A tryptophan in a loop, its backbone available for hydrogen bonding, marks this binding site on a DUF488 family protein. The binder is a nanobody, numbered sequentially along its chain. Every structure and outcome here is a computed prediction, not a laboratory measurement.

Target: MTEILIKRAYTEPSDHDGYRILVDRLWPRGLTKAALGLDQWAKSLAPSSELRKAWNHDTDQFEQFAAQYKDELNQNAAVDEFLELVDPMPTITLVYAARNEQANHAMVLREYLLEQLKLR

Starting nanobody: EVQLVESGGGLVQAGGSLRLSCAASGRTDSILAMGWFRQAPGKERTFVARIFWKNDTTYYADSVKGRFTISRDNAKNTVYLQMNSLKPEDTAIYYCAATVQNEDLEVTTYWGQGTQVTVSS

Predicted structure:
Amino acid sequence: MTEILIKRAYTEPSDHDGYRILVDRLWPRGLTKAALGLDQWAKSLAPSSELRKAWNHDTDQFEQFAAQYKDELNQNAAVDEFLELVDPMPTITLVYAARNEQANHAMVLREYLLEQLKLR
Amino acid sequence: EVQLVESGGGLVQAGGSLRLSCAASGRTDSILAMGWFRQAPGKERTFVARIFWKNDTTYYADSVKGRFTISRDNAKNTVYLQMNSLKPEDTAIYYCAATVQNEDLEVTTYWGQGTQVTVSS
């Protein structure tokens, strides 16, 4: 089963990252395509603009954000398409810009994608 | 936009072979991968095979490994599916799919209209 890693966009890419996907709606400030070393920009997997603005990175509301984001992903046809593409790959890395490595949407997305891969 | 044209489907007896072709045309930024999916009557569309342009890495559904081979023509945006040792359960509409990546690394998948493969016992 595919191993899913997460890594901040500002952390140096590694040969062990496999297929690298940016999962932010907006491009990280100050980084070039070369610096990021991305294989794909999957804006459609990011939280909606409305949800991102409503949460505003408030850690007290992270659990509510996570539940709402999972609801968006449950209704998002792009998830199945993405999983079909990456399912055969041994390793993928979700790249994100948020500063808080302990409470961010990439963590929620990783958990969600792993759950979906187990059901396939 | 990308247009996909499948060909090569038909009626064949169990144990026989068919070769499907899919040609991509139009204006694309780049093709990342092309592949085949199939849909039997009353069932969901399922993955069959895919080939990535970058390194010709191939992937197959377990149900077709060892019997089907995906390949491409280096001079054309065309993929082939060689189907050997066909079984009645391989009967389906086979759809070509092309995954195209633009300059912003966004991915879009285009689908063909499908070609019928019928395997009689």

At the start, the binder's CDR3 lies along a target loop. Its L105 pairs backbones with that tryptophan, target W41, while its Q101 hydrogen-bonds to the backbone of target D39. In CDR2, R50, F52 and Y59 cover target E84, L85, P88 and M89.

## Mutant 1

Q: Do R50G and T109S make this a weaker binder?

A: Not weaker; predicted far stronger, in fact, so both carry forward. Glycine gives up the CDR2 arginine's contacts with target E84 and L85, while CDR3 position 109 has no stable contact either way. The pose shifts: binder L32 meets target D39, binder F52 meets target Y19, and binder K54 bonds to target G18's backbone, though a salt bridge to target K43 goes. Removing the bulky arginine may permit this reseating.

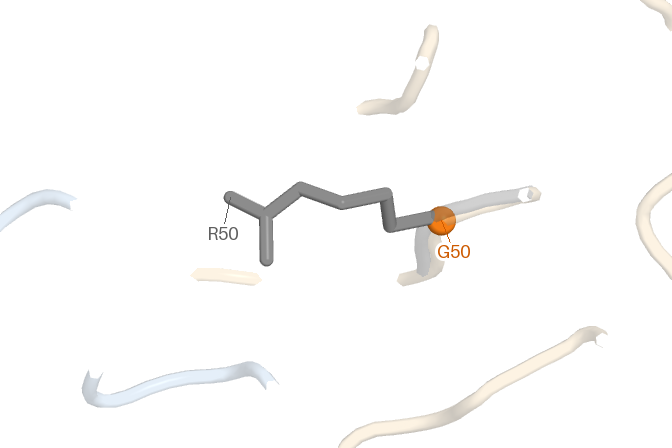
R50G, with the old binder overlaid on the new pose, old side chain gray and new orange; target residues, otherwise blue, are too distant to draw. These views use one predicted model apiece and draw its polar contacts as dashes; the text counts only contacts that most of the models share.

## Mutant 2

Q: Is the D29S, L32F, A33E, S109R mutant worth synthesizing for tighter binding?

A: No, it is predicted to bind far worse. In CDR1, F32 trades target D39 for Y19, while positions 29 and 33 stay unengaged. Binder R109 only grazes target E84 and L85, and binder K54 loses its backbone bond, possibly part of the cost.

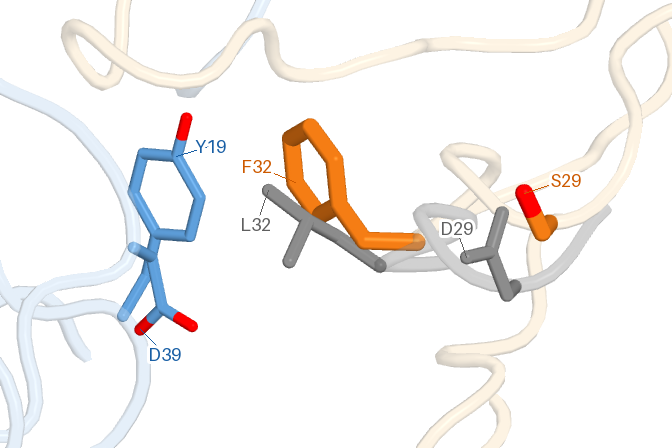
L32F and D29S, with target Y19 and D39.

## Mutant 3

Q: Is binding diminished by G50R and V107P?

A: Yes, greatly, in the prediction. No reliable pose emerges. Arginine restores bulk to CDR2, and proline may distort CDR3 where valine rested against target Q40.

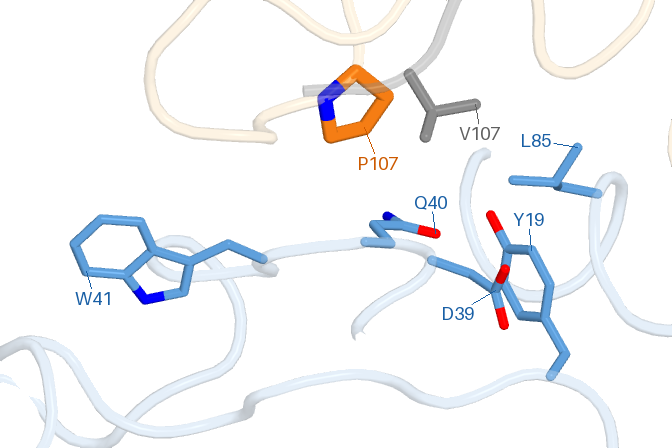
V107P, with target Y19, D39, Q40, W41 and L85.

## Mutant 4

Q: Do L32E and K54R improve complementarity?

A: No, predicted binding worsens sharply, and the placement becomes uncertain. Binder L32 and K54 both met target D39, the lysine through a salt bridge. Arginine keeps that positive charge, but glutamate may repel the aspartate.

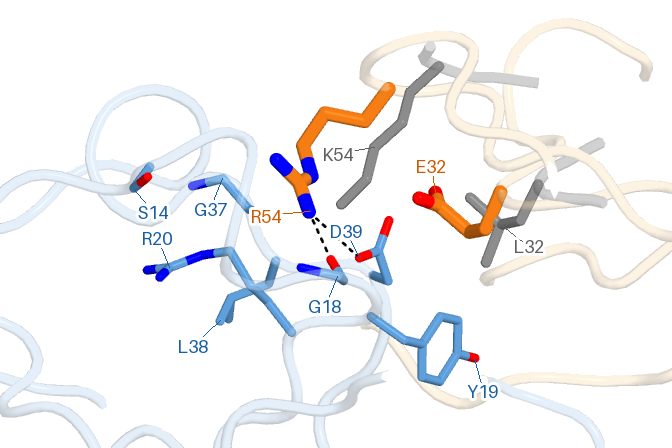
K54R and L32E, with target residues including G18, Y19 and D39.

## Mutant 5

Q: Up, down or flat: binding after L32D, F52R, N55F and Y59F?

A: Far down, as modelled, with no trustworthy pose. Another acid replaces the leucine beside target D39, and arginine replaces the ring lying on target Y19, M89 and P90. Either charge could be unwelcome. The effects of removing binder Y59's hydroxyl and replacing the peripheral N55 cannot be separated out.

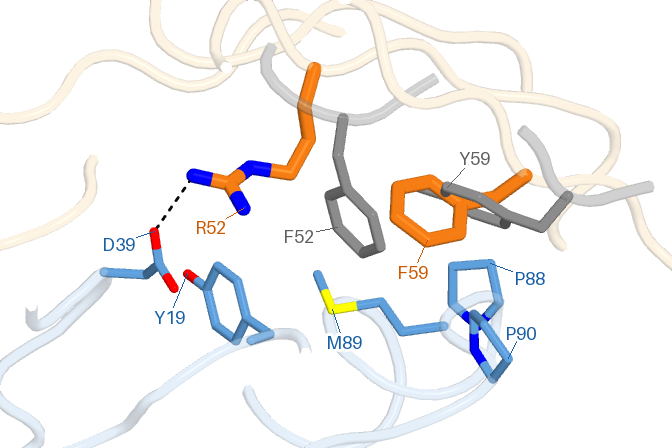
Y59F and F52R, with target Y19, D39, P88, M89 and P90.

## Mutant 6

Q: Do L32E, D104Q, L105M and S109V compromise binding relative to the running best?

A: Yes, severely, by prediction. Binder M105 keeps leucine's contacts and adds target K33, while binder positions 104 and 109 merely brush the surface. Binder E32 sits close to target D39, making repulsion between negative charges the likeliest explanation.

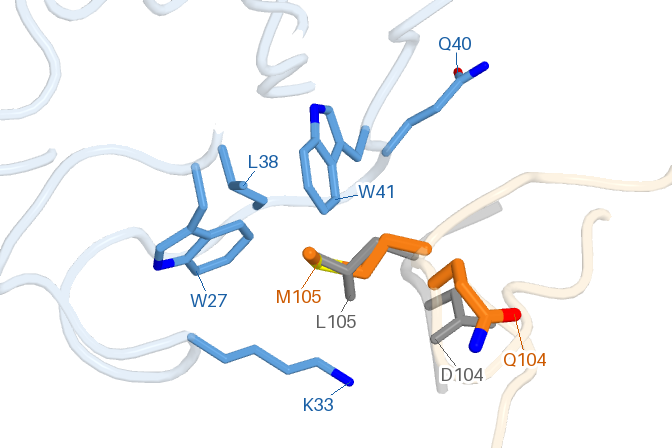
L105M and D104Q, with target W27, K33, L38, Q40 and W41.

## Mutant 7

Q: Might Y59G, D104S, L105Y and V107H weaken the binder?

A: Yes, it is predicted far weaker and finds no dependable pose. Glycine removes the CDR2 ring covering target P88, M89 and P90. In CDR3, tyrosine may be too large for leucine's place among target W27, L38, Q40 and W41.

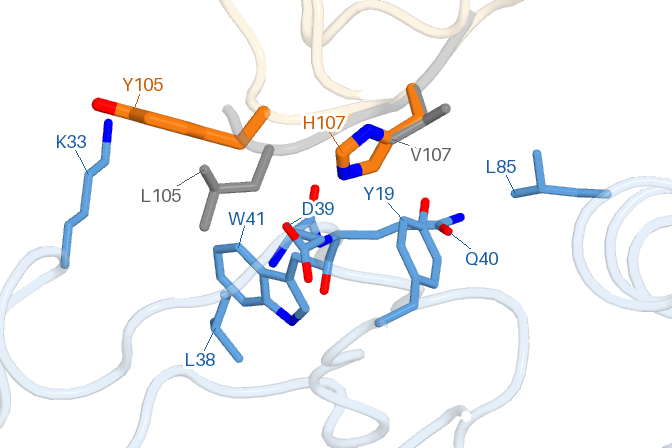
V107H and L105Y overlaid on the earlier pose, with target residues including L38, Q40 and W41.

## Mutant 8

Q: Is the D29F, S30G mutant worth making for tighter binding?

A: Yes, likely: predicted binding improves, and it becomes the running best. Neither CDR1 position holds a target contact before or after, although binder T99 now rests on target L85. The contacts offer no direct explanation; an altered loop shape is one possibility.

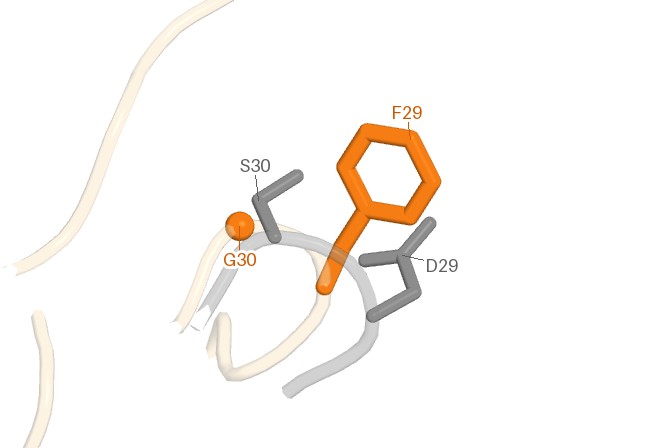
D29F and S30G, with no target residue near enough to draw.

## Mutant 9

Q: Is binding diminished with L32Q, Y59Q, Q101R and D104Y?

A: Yes, computed binding falls steeply. Binder Q32 reaches target Y19, binder R101 forms a salt bridge with target D39, and the framework engages target E84. However, binder Q59 retains only target P90 from tyrosine's patch, and binder K54 loses its backbone bond. These losses may outweigh the gains.

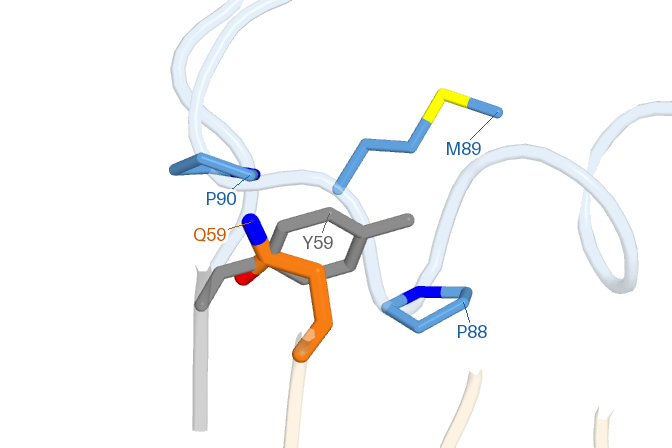
Y59Q, with target P88, M89 and P90.

## Mutant 10

Q: Do L32K, F52W, Y59S and L105F improve the fit?

A: No, modelled binding is much worse. Binder F105 preserves leucine's contacts, but K32 and W52 disengage, and S59 only skims target P88. Losing CDR2's nonpolar packing plausibly matters, and the lysine finds no salt bridge with target D39.

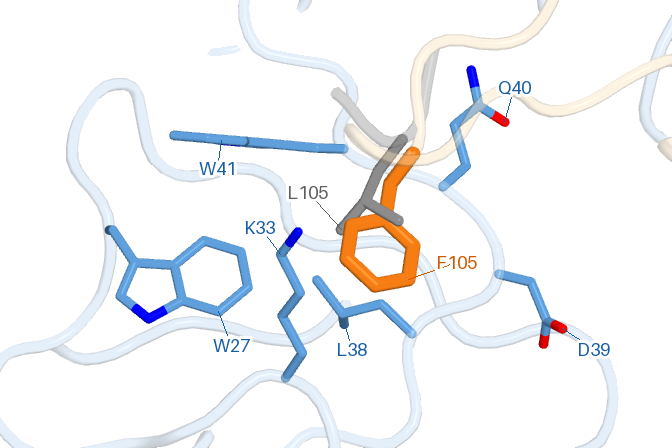
L105F, with target residues including W27, L38 and W41.

## Mutant 11

Q: Up, down or flat: binding after L32Q, Y59N, E103T and S109T?

A: Up, by prediction, and all four changes join the running best. Binder N59 hydrogen-bonds to target T2 and the backbone of target D87 while still touching M89 and P90. Its amide, shorter than glutamine's, may fit these partners better. Binder Q32 moves onto target Y19, binder A33 onto target P88 and M89, and framework F37 onto target E84. Binder position 103 gives up its backbone bond to target K33, and T109 stays marginal.

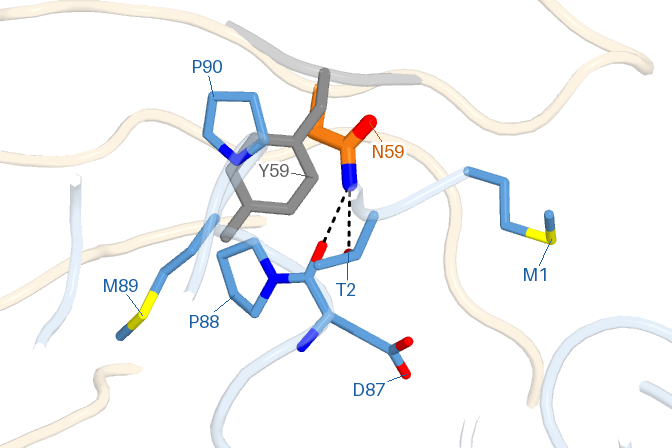
Y59N, with the old binder overlaid on the new pose and target residues including T2, D87, M89 and P90.

## Mutant 12

Q: Do N59Y and Q101K compromise binding relative to the running best?

A: Yes, it is predicted weaker. Tyrosine regains target P88 but forfeits asparagine's hydrogen bonds, while lysine bonds to the backbone of target L38 instead of D39. The pose shifts, and binder A33 and F37 lose their packing. This is consistent with a preference for asparagine, without isolating it.

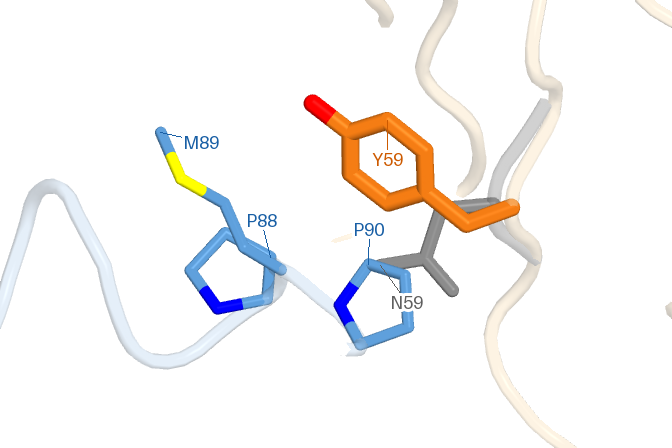
N59Y, with the old binder overlaid on the new pose and target P88, M89 and P90.

## Mutant 13

Q: Would Q32M, I51K, L105A and T109G make a weaker binder?

A: Yes, far weaker as computed, with no settled placement. Alanine probably cannot fill the space binder L105 occupied by target W27, L38 and W41. I51K also brings charge to a nonpolar CDR2 position that hardly met the target.

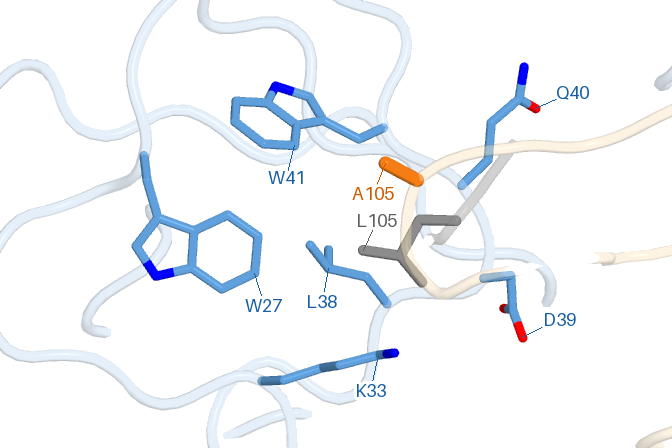
L105A overlaid on the earlier pose, with target residues including W27, L38 and W41.

## Mutant 14

Q: Does the A33E, L105E mutant merit synthesis as a tighter binder?

A: No, expect far worse binding. The pose is unresolved, but both changes put acids where nonpolar side chains nestled: alanine against target P88 and M89, leucine against target W27 and W41. Stripping water from those charges would probably be costly.

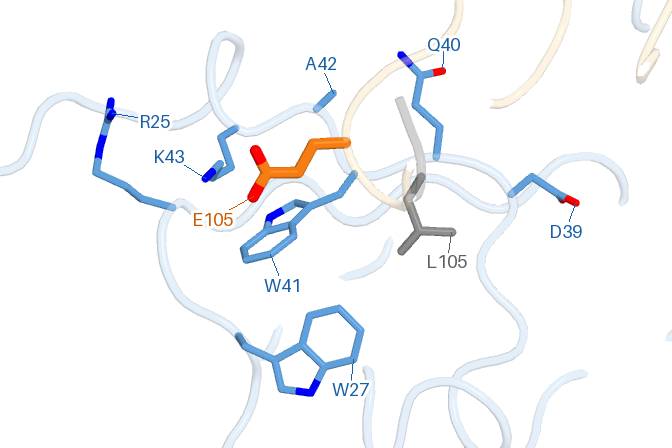
L105E overlaid on the earlier pose, with target residues including W27, D39 and W41.

## Mutant 15

Q: Do G50H, F52I, T99E and V107I diminish binding?

A: Yes, the predicted loss is large, and no clear pose remains. Histidine may crowd binder position 50 near target P88, while I52 lacks the ring that covered target G18, Y19 and M89. Glutamate replaces a threonine bonded to target L85's backbone. Any of these, or the milder V107I, could contribute.

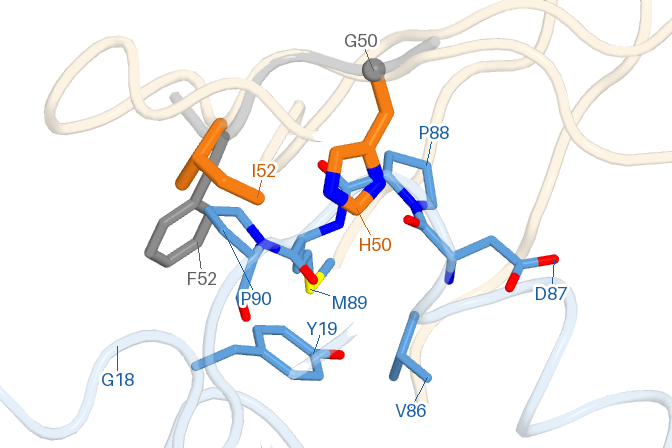
F52I and G50H overlaid on the earlier pose, with target residues including Y19, P88 and M89.

## Mutant 16

Q: Do F52P and T58L improve complementarity?

A: No, predicted binding is far poorer and the pose doubtful. Binder T58 scarcely reached target P90, so suspicion falls more on proline, which removes the ring against target Y19 and M89 and may bend CDR2.

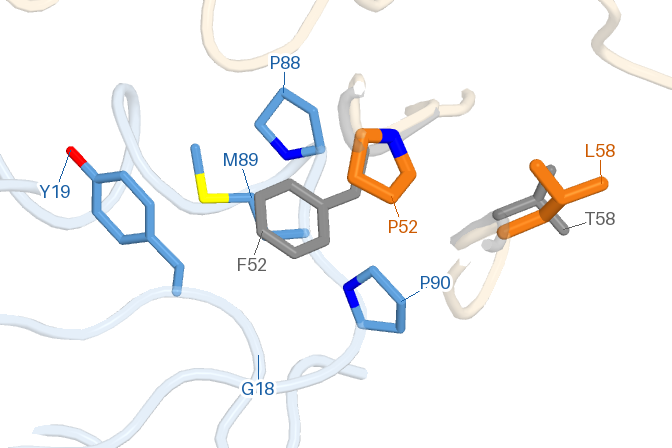
F52P and T58L overlaid on the earlier pose, with target residues including Y19, M89 and P90.

## Mutant 17

Q: Up, down or flat: binding after F52Y and L105Y?

A: Far down in the prediction, without a credible pose. Each change adds a hydroxyl at a closely packed spot, one by target Y19 and M89, the other by target W27 and W41. Either may lack room or a hydrogen-bond partner.

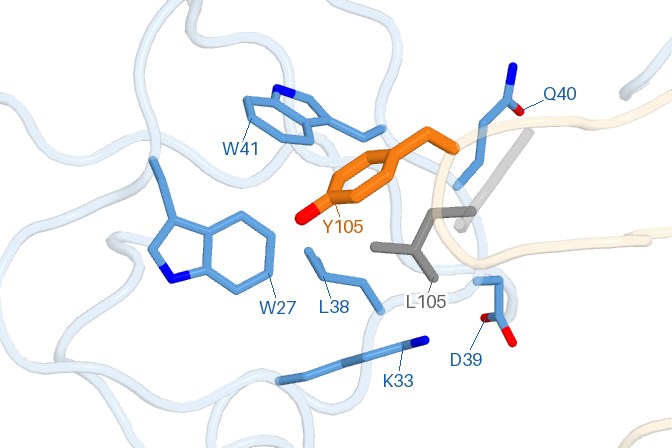
L105Y overlaid on the earlier pose, with target residues including W27, L38 and W41.

## What the target wants

The overall best is mutant 11, predicted to bind far better than the start. It carries D29F, S30G, L32Q, R50G, Y59N and E103T, with position 109 back at threonine.

Final nanobody: EVQLVESGGGLVQAGGSLRLSCAASGRTFGIQAMGWFRQAPGKERTFVAGIFWKNDTTNYADSVKGRFTISRDNAKNTVYLQMNSLKPEDTAIYYCAATVQNTDLEVTTYWGQGTQVTVSS

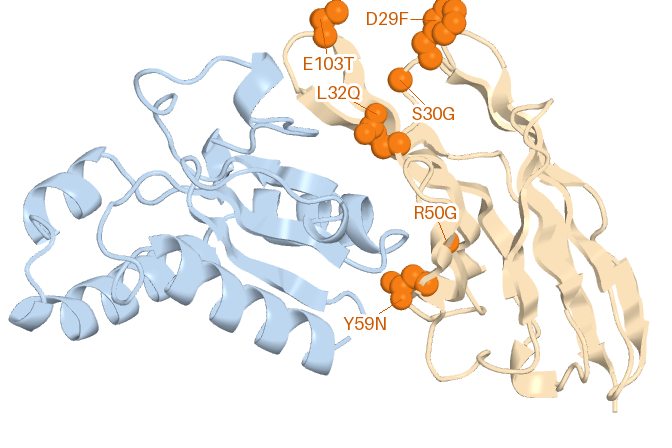
The final complex, target pale blue and binder pale orange, with side chains that differ from the start as orange spheres.

Because every mutant combines changes, preferences at single positions are inferences. The predictions favor two nonpolar anchors on the binder: leucine at 105 against target W27, L38 and W41, and phenylalanine at 52 against target Y19 and M89. They also favor small residues at binder positions 33 and 50, near target P88.

Around these, the favored polar side chains largely address the target's backbone: binder N59 bonds to target D87, K54 to target G18, T99 to target L85 and Q101 to target D39. Binder K54 and framework R45 add salt bridges to target D39 and E84, respectively.

The predictions disfavor acids at binder positions 32, 33 and 105, bulk at 50, alanine or tyrosine at 105, and every replacement tried for F52.